# Fitting a helical minibinder to segregation and condensation protein B

This site on bacterial segregation and condensation protein B presented a mixed chemical problem: aliphatic and aromatic side chains lay among charged residues and exposed backbone. A binder had to cover the nonpolar surface while leaving the polar groups with either water or a new partner.

Target sequence: MSGLKGILEAILFVSGEPLSVDRMLGVVEGVSRAELVSALQALKADYAVEGRGLQLVEVAGGFQIATRPDCAPWIKRLERAKESARLSRSAMETLAIVAYKQPVVRAEIEQIRGVDSAGVLKTLLERRLIRIVGRKDAPGRPIMYGTTRQFLQAFGLKDLADLPALRDIKELKEAEQFTLPTPDVDAEASSEKGRSSTSETESRGV

The starting minibinder, 75 residues long: MKKEEKKKLRKKLEKLVKKLIKKAEKYFEDHPESDTRELELYVSFLRVFLKSKDGFFSFDQIYYVIKKVSKLISK

All structures here were predicted, and every change in binding was computed from them rather than measured.

At the start, the binder's second helix set Leu41 against the target's Ala96, Phe151 and Phe155, Phe45 against its Tyr100, and Val48 against its Glu93 and Ile97. The following loop covered target Lys101 and Ile112, and the third helix passed target Pro164. Each variant was made from the best design so far and compared with it.

## The second helix and its flanking loops

The first variant put lysine in place of Arg47, tyrosine in place of Val48 and proline in place of Phe57 in the binder, and it ranked far worse. The original residues had touched target Arg89, Glu93, Ile97, Lys101 and Ile112, but the variant could not be placed reliably. Tyrosine may have been too bulky, or proline may have distorted the loop.

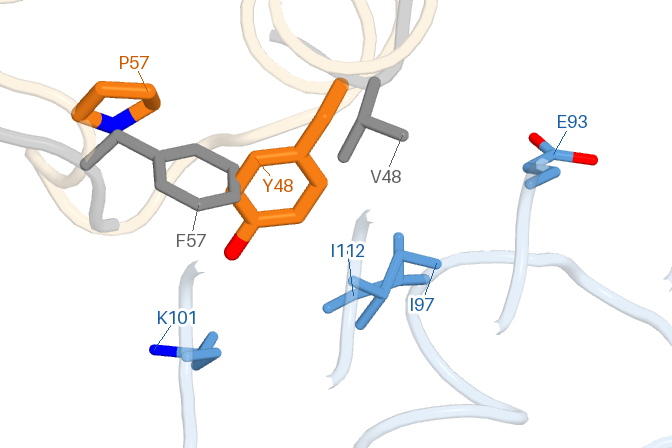
Tyrosine in place of Val48 and proline in place of Phe57, with old side chains gray, new ones orange, and target Glu93, Ile97, Lys101 and Ile112 blue. In every panel, a dashed line is a polar contact in that particular model; only those that persist from model to model count as bonds in the text.

With glutamine in place of Glu38, methionine in place of Phe57 and lysine in place of Tyr63, predicted binding was improved. Binder Gln38 stayed against target Leu157 and added hydrogen bonds to the backbone of Phe155 and Gly156. An amide can donate to backbone carbonyls where a carboxylate cannot, which may explain the gain. However, the binder also shifted, its residue 57 moved to target Tyr100, and its residue 63 left target Phe178. All three replacements were carried forward.

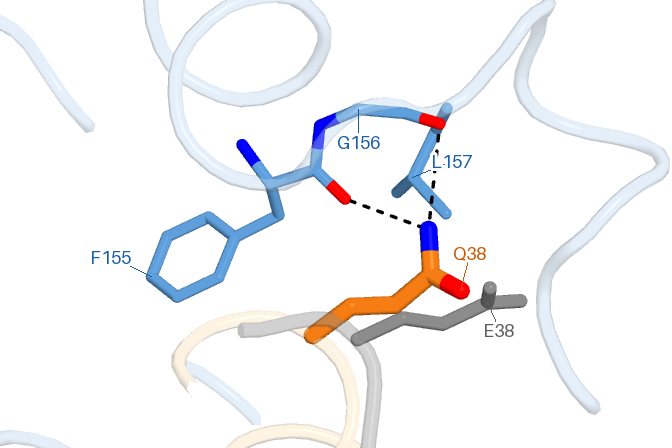
Glutamine in place of Glu38, beside target Phe155, Gly156 and Leu157.

Methionine in place of Leu41, with valine in place of Ser44, ranked far worse. Leucine had reached target Met92, Ala96, Phe151 and Phe155, whereas methionine held only Phe155. Valine added contact with target Glu93, but binder Gln38 lost its backbone hydrogen bonds and binder Glu25 its salt bridge to target Arg89. Branched leucine probably seated the helix better.

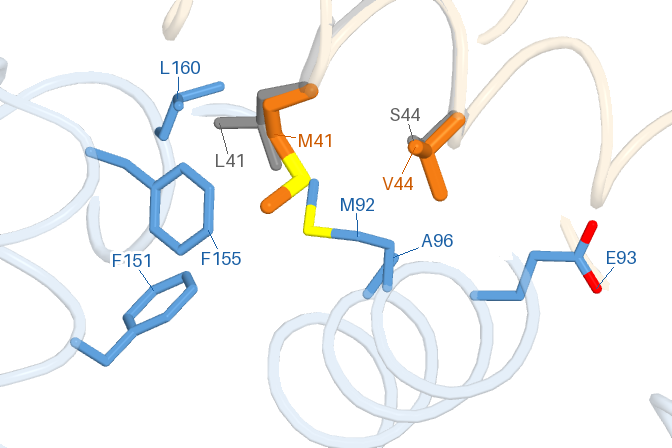
Methionine in place of Leu41 and valine in place of Ser44 near target Met92, Glu93 and Phe155, with the old binder overlaid on the new pose.

A variant with proline in place of Thr36, valine in place of Phe45 and leucine in place of Ser52 was expected to be a weaker binder. The phenyl ring had spanned target Ala96, Tyr100 and Leu163, and valine reached only Tyr100. Leucine's new packing against target Ile112 apparently did not compensate. Binder position 36 had no lasting contact either way.

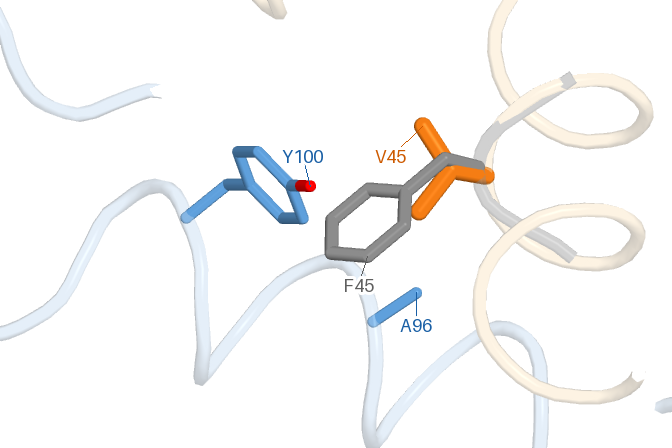
Valine in place of Phe45 near target Ala96 and Tyr100, with the old binder overlaid on the new pose.

## The helix faces around target Ala96 and Tyr100

Threonine in place of Leu41, together with glutamate in place of both Asp60 and Gln61, greatly reduced predicted binding. No dependable arrangement of the complex emerged. Small, polar threonine seemed a poor match for leucine's hydrophobic surroundings, but the hydrogen bond from binder Gln61 to target Tyr100 was also at stake.

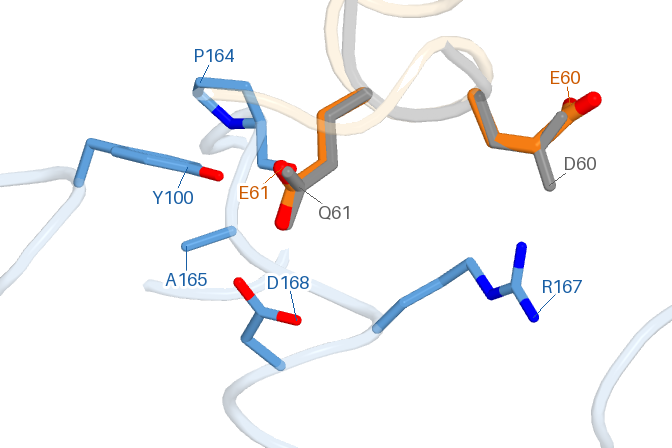
Glutamate in place of Asp60 and Gln61 near target Tyr100, Pro164 and Arg167, with the variant overlaid on the earlier pose.

Aspartate in place of Glu25 and glutamine in place of Phe45 ranked worse. The shorter acid only grazed target Arg89, giving up the salt bridge, and glutamine merely brushed target Ala96, Tyr100 and Pro164. Either the lost charge pair or the lost ring packing could have been responsible.

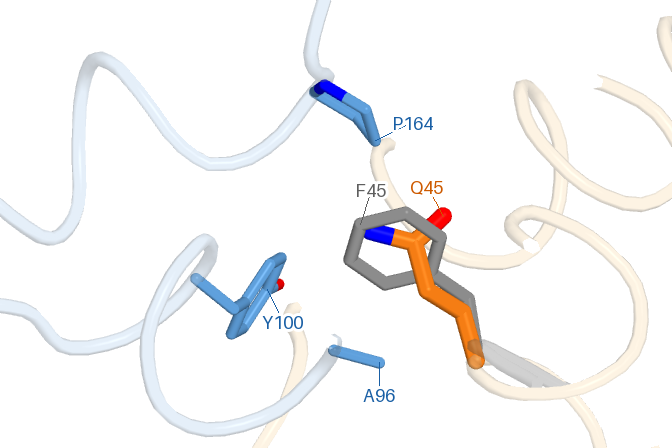
Glutamine in place of Phe45 near target Ala96, Tyr100 and Pro164, with the old binder overlaid on the new pose.

Next came tyrosine in place of Met1, tyrosine in place of Phe56 and valine in place of Lys68, and predicted binding was reduced. Binder Tyr56 still covered target Tyr100, Lys101 and Ile112, but its backbone no longer bonded to Tyr100, and binder Gln61 came off target Pro164. The other replacements made little or no contact, so suspicion fell on the added hydroxyl at 56.

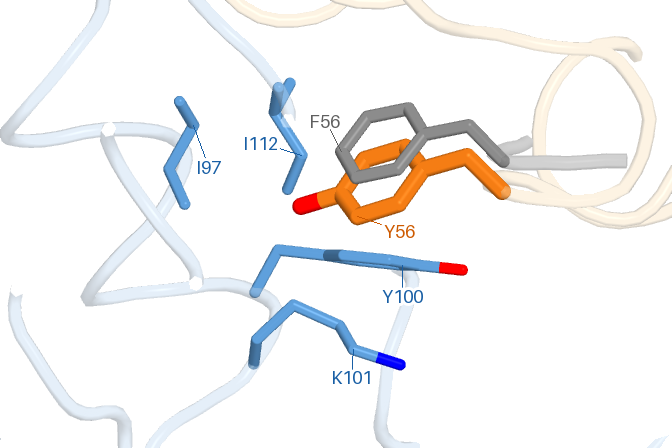
Tyrosine in place of Phe56, among target Ile97, Tyr100, Lys101 and Ile112.

The variant carrying glutamate in place of Ser34 and methionine in place of Val48 ranked far worse. Methionine kept target Ile97 but traded Glu93 for Ile112, while glutamate scarcely reached target Arg86. Binder Gln38 and Ser44 lost their packing against target Leu157 and Met92, respectively, suggesting that the longer side chain at 48 displaced the helix.

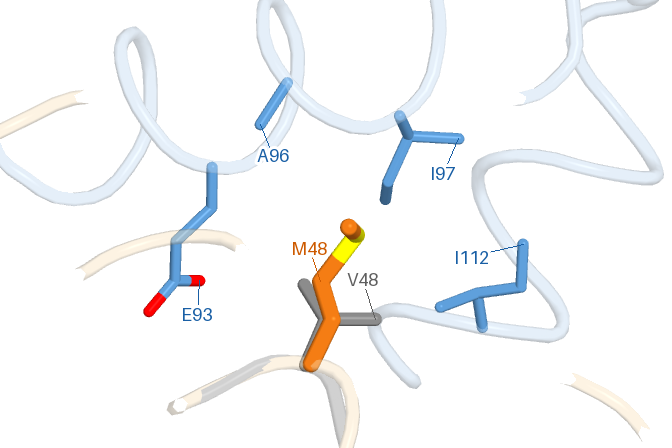
Methionine in place of Val48 near target Glu93, Ile97 and Ile112, with the old binder overlaid on the new pose.

Histidine in place of Tyr42, isoleucine in place of Phe45 and glutamate in place of Ser58 left predicted binding essentially unchanged. Histidine bonded to target Tyr100, where tyrosine had bonded to the backbone of target Asp162. Isoleucine lay against target Ala96, Ile97 and Tyr100, and glutamate found no steady partner. The new contacts may have offset losses elsewhere, including the salt bridge to target Arg89. The variant was not kept.

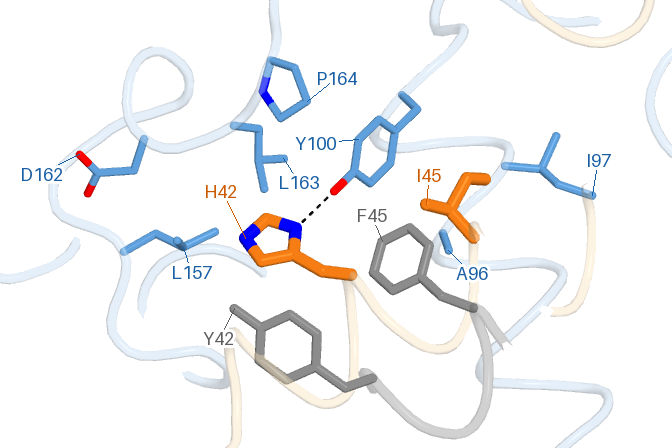
Isoleucine in place of Phe45 and histidine in place of Tyr42, near target Ala96, Ile97, Tyr100 and Asp162.

With tryptophan in place of Phe45 and alanine in place of Phe56, the design was expected to be a weaker binder. Tryptophan gained target Ile97 and Lys101 but left Leu163. Alanine packed only against target Ile112, though its backbone bonded to Lys101. Binder Met57 and Gln61 both lost target Tyr100, so the larger ring's reach apparently did not repay the disruption nearby.

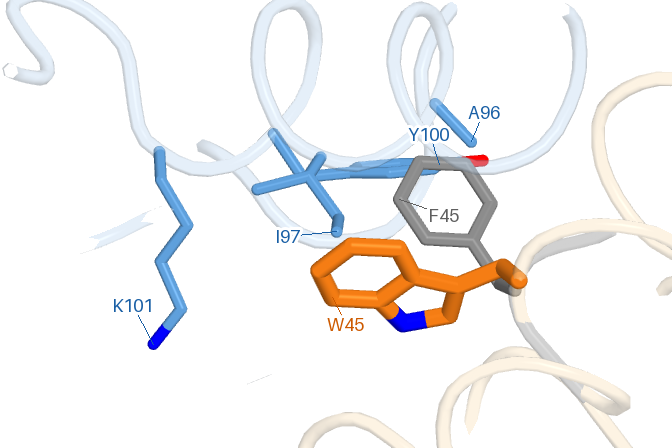
Tryptophan in place of Phe45 near target Ala96, Ile97, Tyr100 and Lys101, with the old binder overlaid on the new pose.

Pairing glutamine in place of Phe45 with glutamate in place of Gln61 ranked far worse. Glutamine again made only glancing contact, and glutamate left target Tyr100 and Pro164 for Ala165 and Ile169. The drop exceeded that of the earlier Gln45 variant, hinting that the hydrogen bond to Tyr100 mattered, although neither variant isolated it.

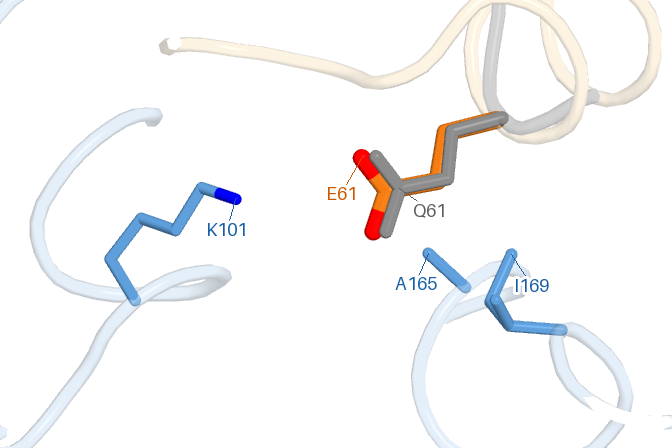
Glutamate in place of Gln61 near target Lys101, Ala165 and Ile169, with the old binder overlaid on the new pose.

## The loop and the start of the third helix

Asparagine in place of Ser52 and lysine in place of Ser58 improved predicted binding. Serine had hardly reached target Ile112, whereas the longer asparagine rested against it and hydrogen-bonded to its backbone. Lysine only skimmed target Tyr100 and Ile169. Asparagine looked the likelier contributor, though the backbone of binder Pro32 also gained a bond to target Lys76. Both replacements joined the best design so far.

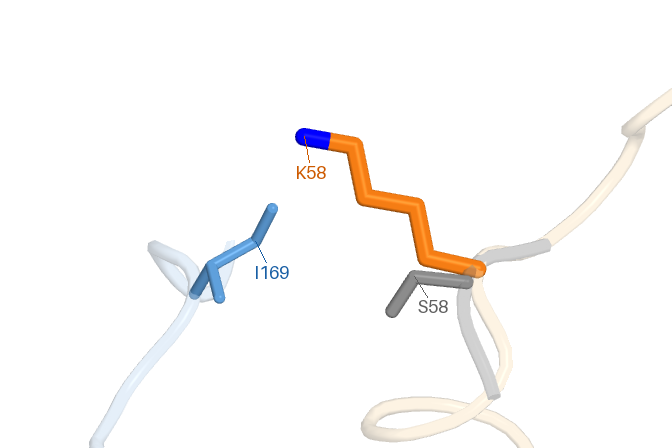
Lysine in place of Ser58 near target Ile169, with the old binder overlaid on the new pose.

Tyrosine in place of Phe56, now with glutamate in place of Lys67, ranked worse. Phenylalanine had been lying against target Ile97, Tyr100 and Ile112. Tyrosine kept only the Ile112 packing, alongside a backbone hydrogen bond to Tyr100. Binder position 67 had no stable contact, which strengthened the case for an unsubstituted ring at 56.

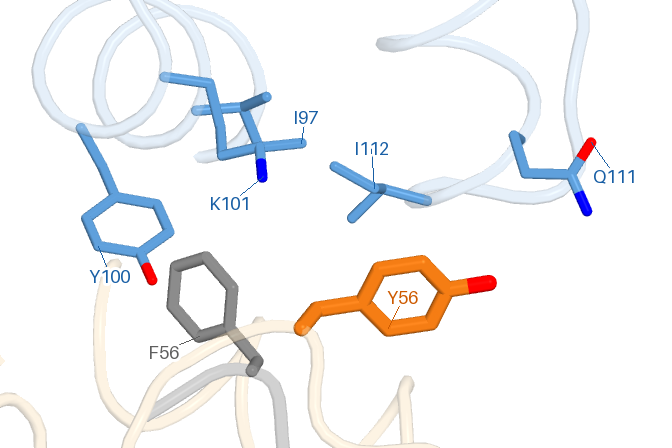
Tyrosine in place of Phe56, beside target Ile97, Tyr100, Gln111 and Ile112.

Alanine in place of Val17 and aspartate in place of Gln61 gave what was expected to be a stronger binder. Aspartate preserved the hydrogen bond to target Tyr100 and the packing against Tyr100 and Pro164, and it added a salt bridge to target Arg167. The short acid seemed able to serve both partners, unlike glutamate in the earlier variant. The backbone of binder Lys58 also bonded to Tyr100. Alanine made no steady contact, though an indirect effect remained possible, and both replacements were kept.

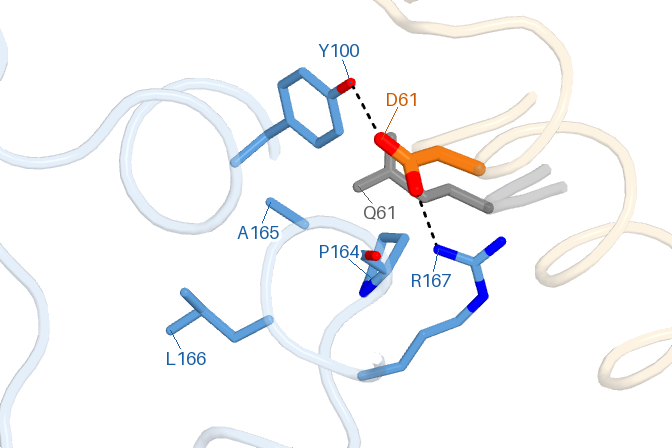
Aspartate in place of Gln61, near target Tyr100, Pro164 and Arg167.

## Outer and central positions on the three helices

Leucine in place of Lys15 and tyrosine in place of Leu16 ranked about the same and were not adopted. Neither first-helix position engaged the target in the best design so far or in this variant. Binder Phe45 slipped off target Leu163 at no evident cost.

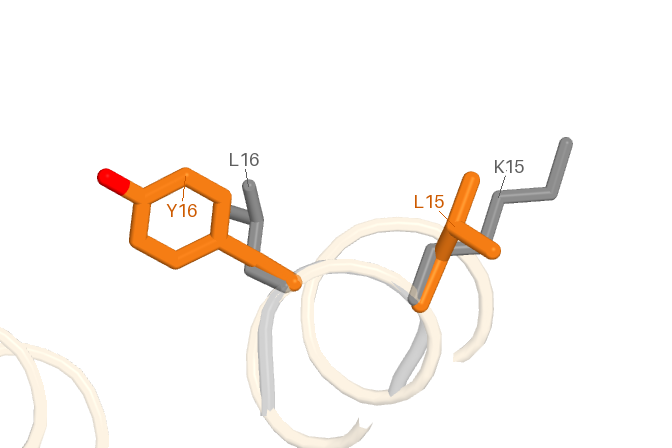
Leucine in place of Lys15 and tyrosine in place of Leu16, with the old binder overlaid on the new pose and no target residue near enough to draw.

With isoleucine in place of Phe45 and arginine in place of Lys51, predicted binding was sharply reduced. The ring had contacted target Ala96, Ala99, Leu163 and Pro164, but isoleucine just grazed Ala96 and Leu163. Arginine retained the salt bridge to target Glu93 while approaching the like charge of target Arg113. Binder Asn52 lost target Ile112, and binder Asp61 lost its salt bridge. Since isoleucine had been tolerated in different company, arginine or the combination may have been at fault.

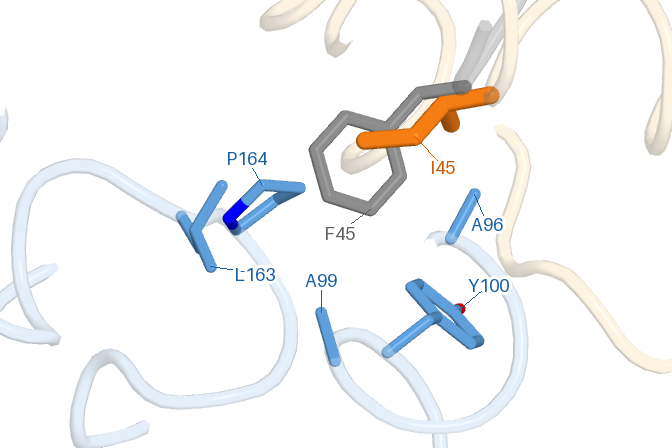
Isoleucine in place of Phe45, among target Ala96, Ala99, Tyr100, Leu163 and Pro164.

After serine in place of Asp61, tyrosine in place of Lys63 and glutamate in place of Lys67, predicted binding was about unchanged. Serine gave up target Arg167 and Pro164 but still hydrogen-bonded to Tyr100. Tyrosine regained target Phe178, perhaps compensating, and glutamate had no steady partner. The salt bridge thus seemed dispensable in this setting, but the variant was not carried forward.

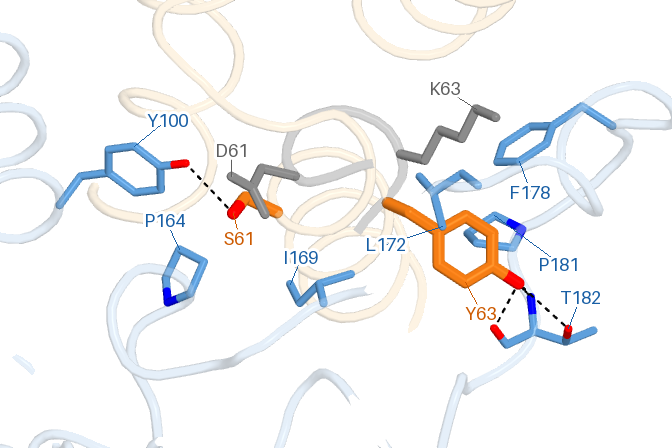
Serine in place of Asp61 and tyrosine in place of Lys63, with target Tyr100, Pro164 and Phe178.

Glutamine in place of Leu41 and threonine in place of Asp61 ranked far worse. Glutamine kept leucine's neighbors and even bonded to the backbone of target Met92, but burying an amide beside target Phe151 and Phe155 probably carried a desolvation cost. Threonine touched target Tyr100 without a hydrogen bond and lost Pro164 and Arg167. Binder Gln38 also lost target Gly156 and Leu157, and new contacts toward the target's tail did not rescue the variant.

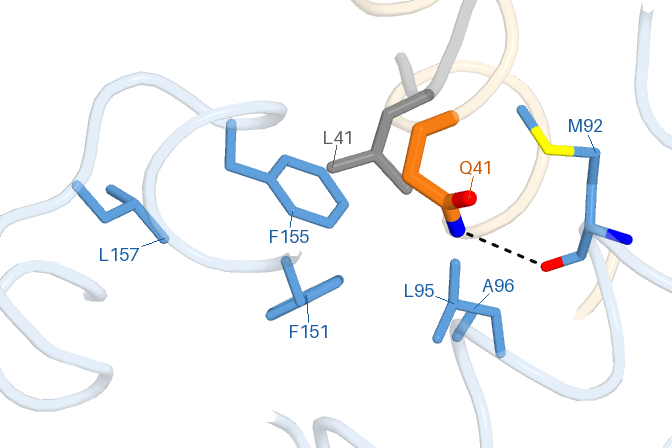
Glutamine in place of Leu41, among target Met92, Leu95, Phe151 and Phe155.

## The whole interface

The best design overall was the variant that introduced Ala17 and Asp61, and it also carried Gln38, Asn52, Met57, Lys58 and Lys63. It ranked far better than the start, and its interface was predicted with confidence.

Its sequence: MKKEEKKKLRKKLEKLAKKLIKKAEKYFEDHPESDTRQLELYVSFLRVFLKNKDGFMKFDDIKYVIKKVSKLISK

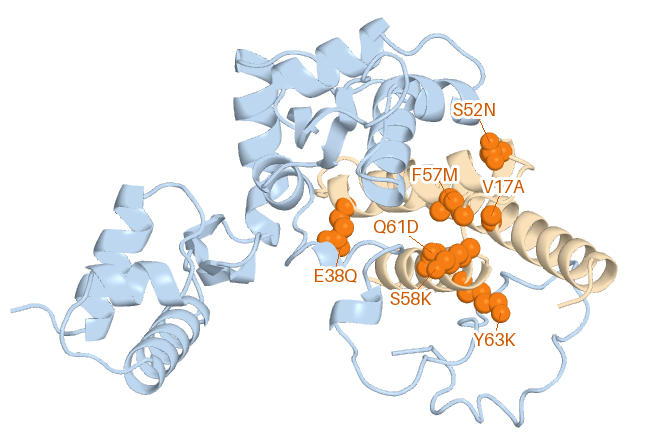
The whole final complex, with the target pale blue, the binder pale orange and side chains that differ from the start as orange spheres.

Because replacements always came in groups, the preferences at single positions remained inferences. The predictions favored a closely fitted hydrophobic center on the binder: leucine at 41 against target Met92, Phe151 and Phe155, phenylalanine at 45 between target Ala96 and Pro164, compact valine at 48 against target Ile97, and phenylalanine at 56 over target Tyr100 and Ile112.

Around that center, they favored polar side chains with definite partners. Amides at binder positions 38 and 52 bonded to the target's backbone, while binder Glu25 and Lys51 paired with target Arg89 and Glu93. Binder position 61 did best with a short side chain that hydrogen-bonded to target Tyr100, and aspartate there also reached Arg167.

The binder changes to avoid, going by these predictions, were polar residues or methionine at 41, valine, glutamine or tryptophan at 45, extra bulk at 48, tyrosine or alanine at 56, arginine at 51 near target Arg113, and any residue at 61 that gave up the hydrogen bond to target Tyr100.